User: The target is a rubrerythrin diiron-binding domain-containing protein from a Deltaproteobacteria bacterium.

Target sequence: MKSIFRKLAKKHASKIEAGSSELEALEMGIEFESAAIKYYEDHLKRAEKPLECKFVEHLVEEEREHRKILENLKYYYTDPEGWLMEKGRAGLDGA

Starting nanobody, numbered sequentially along the chain: QVQLVESGGGLVQAGGSLRLSCTASGRNLGSYVLAWFRQAPGKEREFLATVSWALGVTYYMDSVKGRFTISRDKGKNTVYLQMDSLKPEDTAVYYCTAMHLAGTGWDYWGQGTQVTVSS

The predicted pose of the binder on its target:
């Protein structure tokens, strides 16, 4: 776990020092969440106890939710018109 | 749960200005996008402008771009719609709404505030 996050931190270190954009920060966050998801999913393959499996499944679900929030914020940031058409029209009356 | 309350509507002459406020309560808005819609009598609800709470990134429909400004004040938990160069066609009920970034569709709506622009 920690070595994966150290690698991600090194990959983005120069961007952080140079005053990274909000978009670069979002991309780093998404990569971080994706690495965490992979780590917990790999652990789940080895888990044998039912309570451990449920706990790790919950962790995967939490990290997927965090990633989804960041991905949608990036979508909004880069293409707000497309985001509005896809996400912002659902559930509107008469539209 | 998010509760939204609009205020600042009223009667204004054409060419005038008005600022609407939408105060949010109930939870942290950091994962939300907020927007203004309006609905004129006999017409469908119309999207106007949106702002992401965390980053303050805005988007406007062409019909109001340059005349309307959406903004937010994190300290007051409030979103504003500054409306300038008002026209009789802007007469409508104005609604504040919010969407969670992990979801789809506008989950929370205010009760609306009436704006009437006279010639």
């Amino acid at each position: 776990m920690k070595s994966i996050f150290r690698k991600l931190a090194k990959k983005h270190a120069s961007k952080i020092e140079a005053g990274s954009s909000e978009l670069e920060a979002l991309e780093m966050g998404i990569e971080f969440e994706s690495a965490a998801i992979k780590y917990y999913e790999d652990h789940l393959k080895r888990a044998e106890k039912p309570l451990e499996c449920k706990f790790v499944e919950h962790l995967v679900e939490e990290e997927r939710e965090h990633r989804k929030i960041l991905e949608n914020l990036k979508y909004y940031y880069t293409d707000p018109e497309g985001w509005l058409m896809e996400k912002g029209r659902a559930g509107l009356d008469g539209a | 749960q998010v509760q939204l309350v609009e205020s600042g509507g009223g009667l204004v002459q054409a060419g005038g200005s008005l600022r609407l406020s939408c105060t949010a309560s109930g939870r942290n808005l950091g994962s939300y996008v907020l927007a203004w819609f309006r609905q004129a009598p006999g017409k469908e609800r119309e999207f106007l402008a949106t702002v992401s709470w965390a980053l303050g990134v805005t988007y406007y429909m062409d019909s109001v771009k340059g005349r309307f400004t959406i903004s937010r004040d994190k300290g007051k938990n409030t979103v504003y719609l500054q409306m300038d160069s008002l026209k009789p066609e802007d007469t409508a009920v104005y609604y504040c709404t919010a969407m969670h970034l992990a979801g789809t569709g506008w989950d929370y709506w205010g009760q609306g505030t009436q704006v009437t622009v006279s010639s």

Reply: All structures and binding effects here are a model's predictions, not measurements.

User: In the first trial, does changing the binder's leucine 55 to methionine outperform the starting design?

Reply: No, predicted performance is on par, so the starting design remains the parent. In the binder's CDR2 loop, Leu55 rests against the target's Glu22 and Leu73. Methionine keeps both and reaches Leu26 and Tyr77, but that extra reach brings no clear gain.

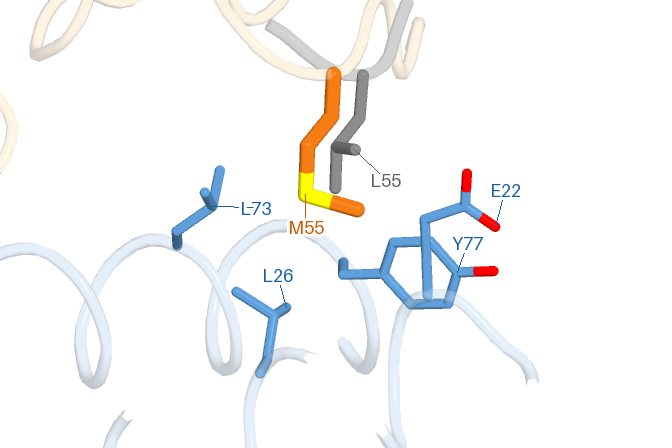
Leucine 55 to methionine beside the target's Glu22, Leu26, Leu73 and Tyr77, with the old side chain gray, the new one orange and target residues blue. Dashes in these pictures mark polar contacts in a single prediction; the discussion ignores those that don't recur across predictions.

User: Does leucine 55 to serine reduce the binder's hold?

Reply: Yes, the predicted hold is reduced. Serine makes no lasting contact, and the binder's Thr104 leaves the target's Lys87. A small polar side chain probably cannot cover the patch that leucine and methionine reach.

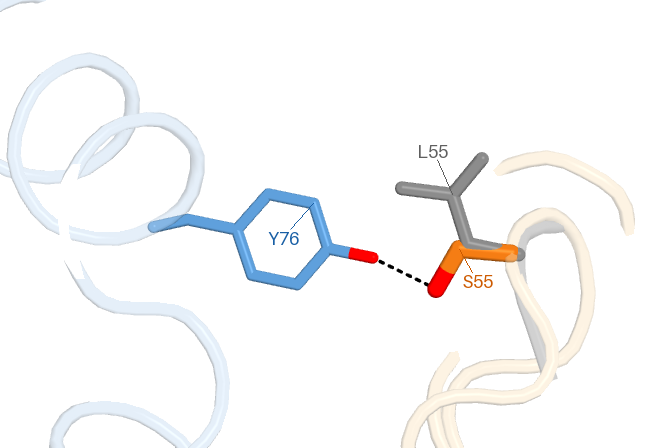
Leucine 55 to serine with the target's Tyr76, the old binder overlaid on the new pose.

User: With valine 33 to glycine and leucine 101 to tyrosine, would it lose grip?

Reply: Yes, its predicted grip loosens sharply, with no reliable pose. In the parent, Val33 in CDR1 touches the target's Tyr76 and Trp83, while Leu101 in CDR3 lies against Ile69, Asn72 and Leu73. Glycine may leave a cavity and tyrosine may crowd the helix, but their effects cannot be separated.

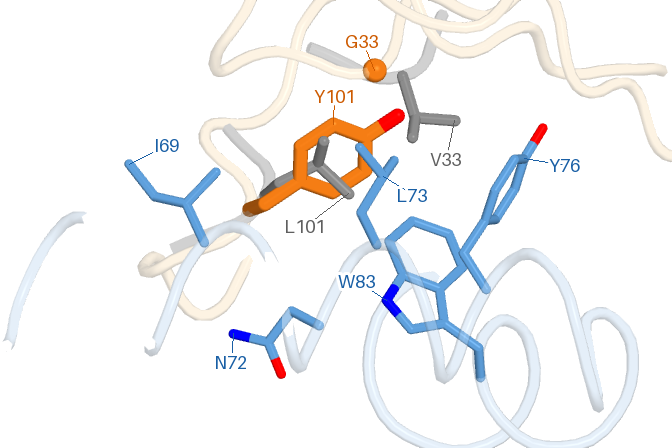
Valine 33 to glycine and leucine 101 to tyrosine, with the target's Ile69, Asn72, Leu73, Tyr76 and Trp83.

User: Does tyrosine 59 to leucine hurt binding?

Reply: Yes, predicted binding suffers. Tyr59 in CDR2 spans the target's Pro80, Glu81 and Leu84. Leucine misses Glu81, and the binder's Thr104 and Gly105 lose hold of the target's Lys87. Tyrosine's length and polar tip seem better suited to this partly charged patch.

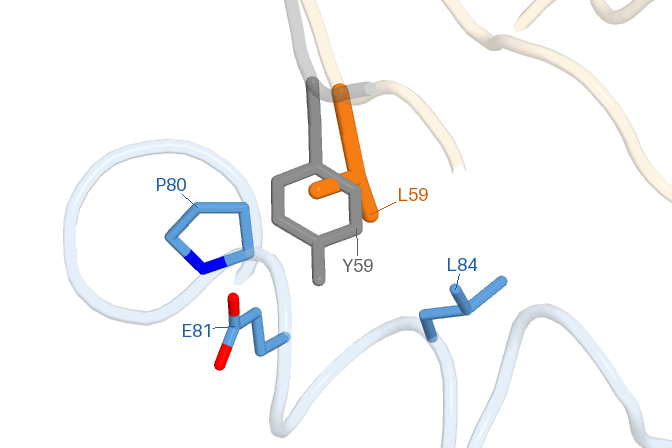
Tyrosine 59 to leucine, with the target's Pro80, Glu81 and Leu84.

User: Is the variant with tyrosine 59 to glutamate and leucine 101 to phenylalanine a stronger binder?

Reply: No, it is predicted to be far weaker, and its placement is uncertain. Glutamate could repel the target's Glu81, and phenylalanine could be too bulky beside Ile69 and Leu73. Either or both may be responsible.

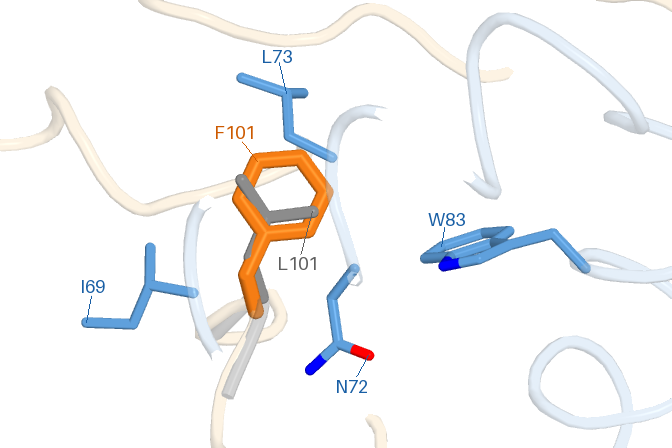
Leucine 101 to phenylalanine, with the target's Ile69, Asn72, Leu73 and Trp83.

User: Does alanine 102 to glutamate cost any binding?

Reply: No, predicted binding holds, and the parent stays. Ala102 in CDR3 touches the target's Lys68 and forms a backbone hydrogen bond with it. Glutamate contacts Lys68 and Ile69, but loses that bond and sits near the like-charged Glu65, while the binder's His100 leaves Ile69. The gains and losses may cancel.

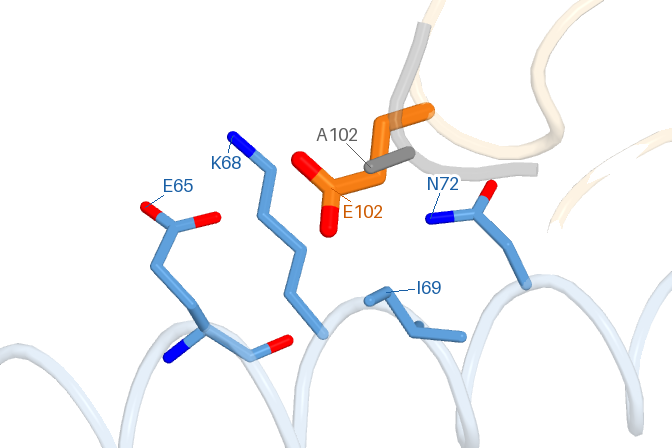
Alanine 102 to glutamate, with the target's Glu65, Lys68, Ile69 and Asn72.

User: Do threonine 50 to isoleucine and valine 51 to isoleucine together outperform the parent?

Reply: No, the pair is predicted to underperform, without a dependable pose. Both original CDR2 residues make backbone hydrogen bonds with the target's Tyr76, and Thr50 also presses against it. Added bulk may disturb that fit, though neither substitution is isolated.

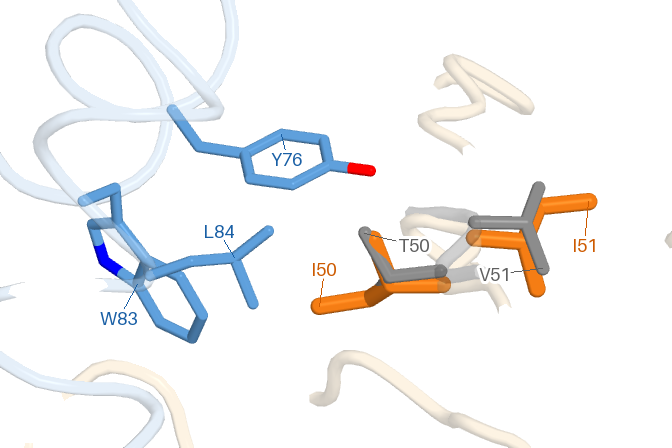
Threonine 50 to isoleucine and valine 51 to isoleucine, with the target's Tyr76, Trp83 and Leu84.

User: Does serine 52 to valine weaken the hold?

Reply: Yes, the modelled hold weakens. Valine still touches the target's Tyr76 and adds Leu73, but serine's backbone hydrogen bond to Tyr76 disappears. So do the binder's Thr50 bond and Val33 contact with Tyr76, and its Ser31 contact with Ile69. A branched side chain may push this snug region apart.

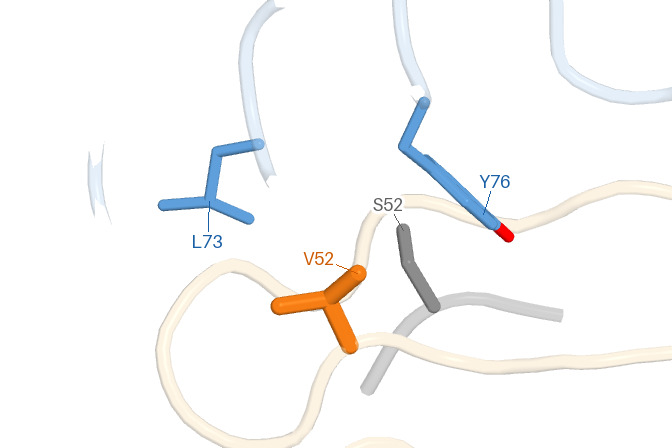
Serine 52 to valine, with the target's Leu73 and Tyr76.

User: Would threonine 50 to leucine loosen the grip?

Reply: Yes, the predicted grip is much looser, and no convincing pose emerges. Here the substitution stands alone, suggesting that the space beside the target's Tyr76 suits small, polar threonine better than a larger hydrocarbon side chain.

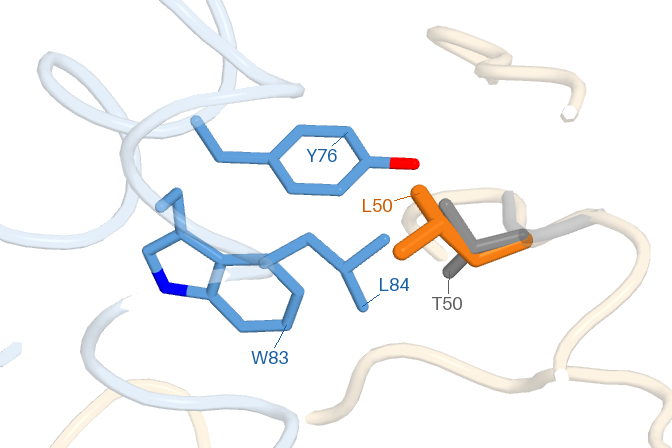
Threonine 50 to leucine, overlaid on the parent's pose, with the target's Tyr76, Trp83 and Leu84.

User: Do serine 52 to leucine and leucine 101 to phenylalanine hurt binding?

Reply: Yes, predicted binding suffers badly, leaving the pose unresolved. Both add bulk where the parent fits closely, at the target's Tyr76 and around Asn72. Crowding is plausible, but its source is unclear.

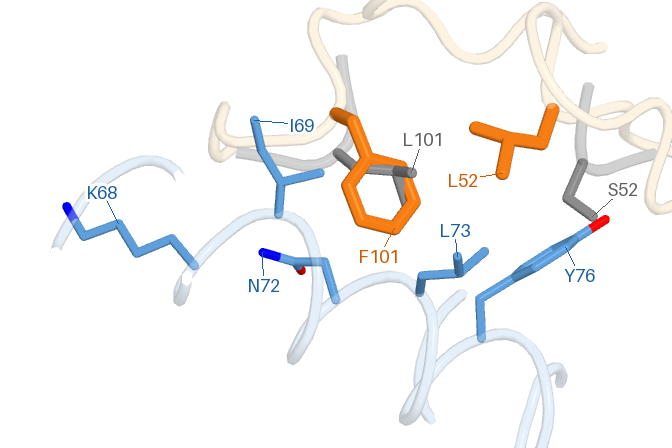
Serine 52 to leucine and leucine 101 to phenylalanine, with the target's Lys68, Ile69, Asn72, Leu73 and Tyr76.

User: Does serine 52 to threonine make a stronger binder?

Reply: No, a weaker one is predicted. Like valine, threonine touches the target's Leu73 and Tyr76 but loses the backbone bond. The binder's Tyr59 gains a backbone bond to Tyr76, yet Val33 leaves that residue, and Thr104 and Gly105 leave Lys87. Since threonine keeps a hydroxyl, size or branching is the likelier problem.

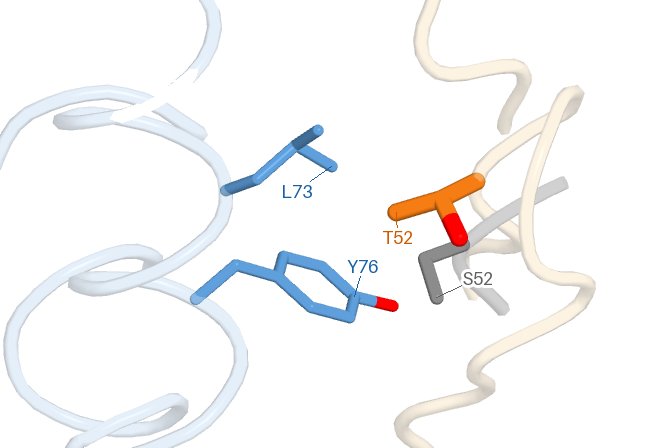
Serine 52 to threonine, with the target's Leu73 and Tyr76.

User: Do leucine 55 to phenylalanine and methionine 99 to glutamine cost any binding?

Reply: No, predicted binding improves, and this variant becomes the parent. Phe55 covers the target's Glu22, Leu26, Leu73 and Tyr77. Gln99 in CDR3 keeps methionine's contact with Trp83 and trades packing against Lys87 for a hydrogen bond to its backbone. The binder's Tyr59 gains a hydrogen bond to Glu81, while Thr104 and Gly105 lose Lys87. The rigid ring or the new amide could help, but neither is tested alone, and methionine at 55 reaches the same residues without benefit.

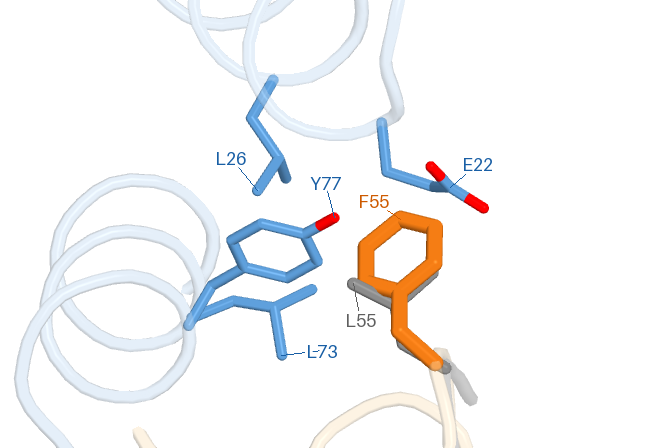
Leucine 55 to phenylalanine, with the target's Glu22, Leu26, Leu73 and Tyr77.

User: Do valine 33 to phenylalanine and valine 51 to tyrosine outperform this parent?

Reply: No, they are predicted to underperform severely, with no trustworthy pose. Both valines engage the target's Tyr76, and Val33 also meets Trp83. Rings may overfill this region or distort the binder, with the blame unresolved.

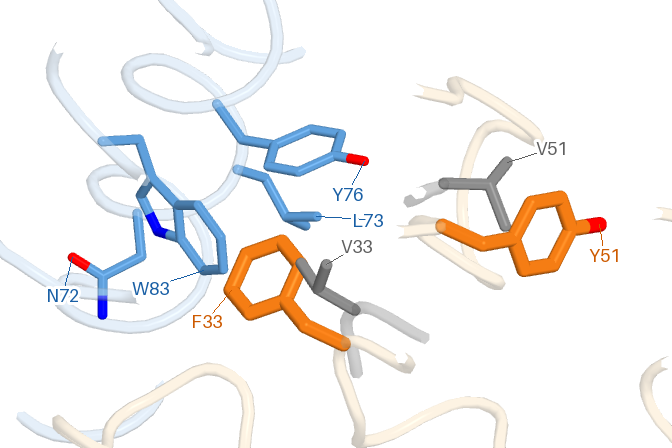
Valine 33 to phenylalanine and valine 51 to tyrosine, with the target's Asn72, Leu73, Tyr76 and Trp83.

User: Do phenylalanine 55 to tryptophan and tyrosine 59 to arginine reduce the hold?

Reply: Yes, the predicted hold drops greatly, and the binder has no clear placement. Arginine might pair with the target's Glu81, but it gives up the ring against Pro80 and Leu84, while tryptophan may outgrow the patch by Leu26. Either could explain the result.

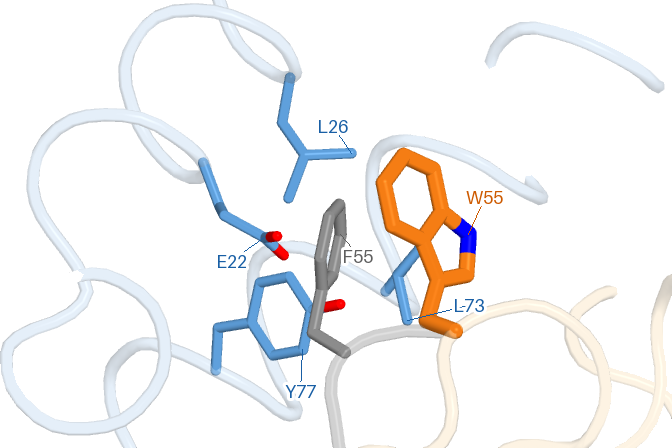
Phenylalanine 55 to tryptophan, with the target's Glu22, Leu26, Leu73 and Tyr77.

User: Would valine 57 to isoleucine with leucine 101 to arginine lose grip?

Reply: Yes, a great deal in the prediction, which yields no settled pose. Val57 in CDR2 lies against the target's Tyr76 and Tyr77, and this parent's Leu101 sits among Ile69, Asn72, Leu73 and Trp83. A charge in that mostly hydrophobic site looks costly, though the isoleucine may contribute.

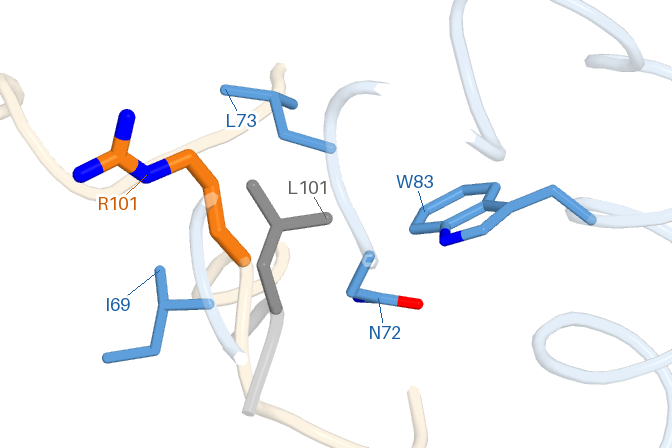
Leucine 101 to arginine, with the target's Ile69, Asn72, Leu73 and Trp83.

User: Does leucine 101 to isoleucine hurt binding?

Reply: No, it is predicted to help, and it is carried forward. Isoleucine keeps leucine's contacts, adds the target's Tyr76, and moves its backbone hydrogen bond from Asn72 to Trp83. The gain comes despite lost backbone bonds from the binder's Thr50 and Val51 to Tyr76 and from Ala102 to Lys68. With size unchanged, a better-matched shape is the likely reason.

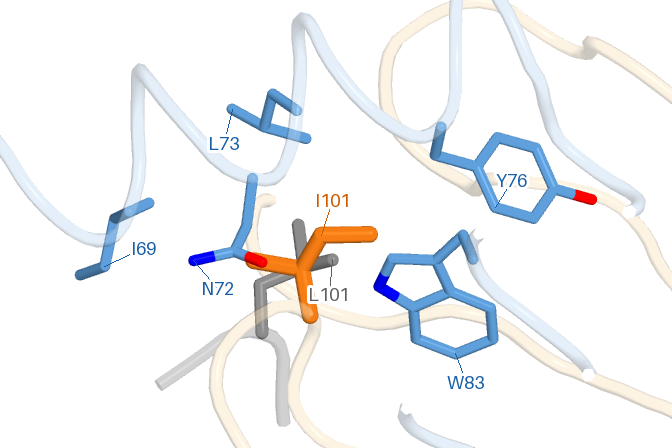
Leucine 101 to isoleucine, with the target's Ile69, Asn72, Leu73, Tyr76 and Trp83.

User: Which design is best overall?

Reply: The one combining leucine 55 to phenylalanine, methionine 99 to glutamine and leucine 101 to isoleucine. It is predicted to bind far better than the start, with moderate confidence in the modelled interface.

Its sequence: QVQLVESGGGLVQAGGSLRLSCTASGRNLGSYVLAWFRQAPGKEREFLATVSWAFGVTYYMDSVKGRFTISRDKGKNTVYLQMDSLKPEDTAVYYCTAQHIAGTGWDYWGQGTQVTVSS

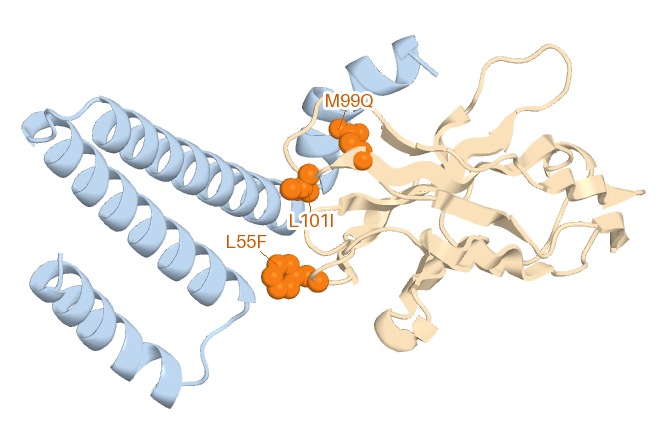
The whole final complex, with the target pale blue, the binder pale orange and side chains that differ from the start as orange spheres.

User: What does this target want from a binder?

Reply: The predictions favor a close fit around the target's helical Tyr76 and Trp83. The binder's Val33 and Ile101 touch both, while compact Thr50, Ser52 and Val57 surround Tyr76, with Thr50 and Val57 hydrogen-bonding to it. Position 101 does best with a branched aliphatic side chain that also meets the target's Ile69 and Leu73.

Around that core, they favor a sizeable hydrophobic residue at binder position 55, toward the target's Leu26 and Tyr77, and tyrosine at 59, across Pro80, Glu81 and Leu84. Phe55 does well alongside Gln99, whose amide bonds to the target's Lys87 backbone. The binder's Trp106 also covers Trp83, though it is never varied.

The predictions argue against enlarging binder positions 50 or 52, putting serine at 55, or replacing Tyr59 with leucine. Rings at 33, 51 or 101 and charges at 59 or 101 also look risky, although that evidence comes only from paired substitutions.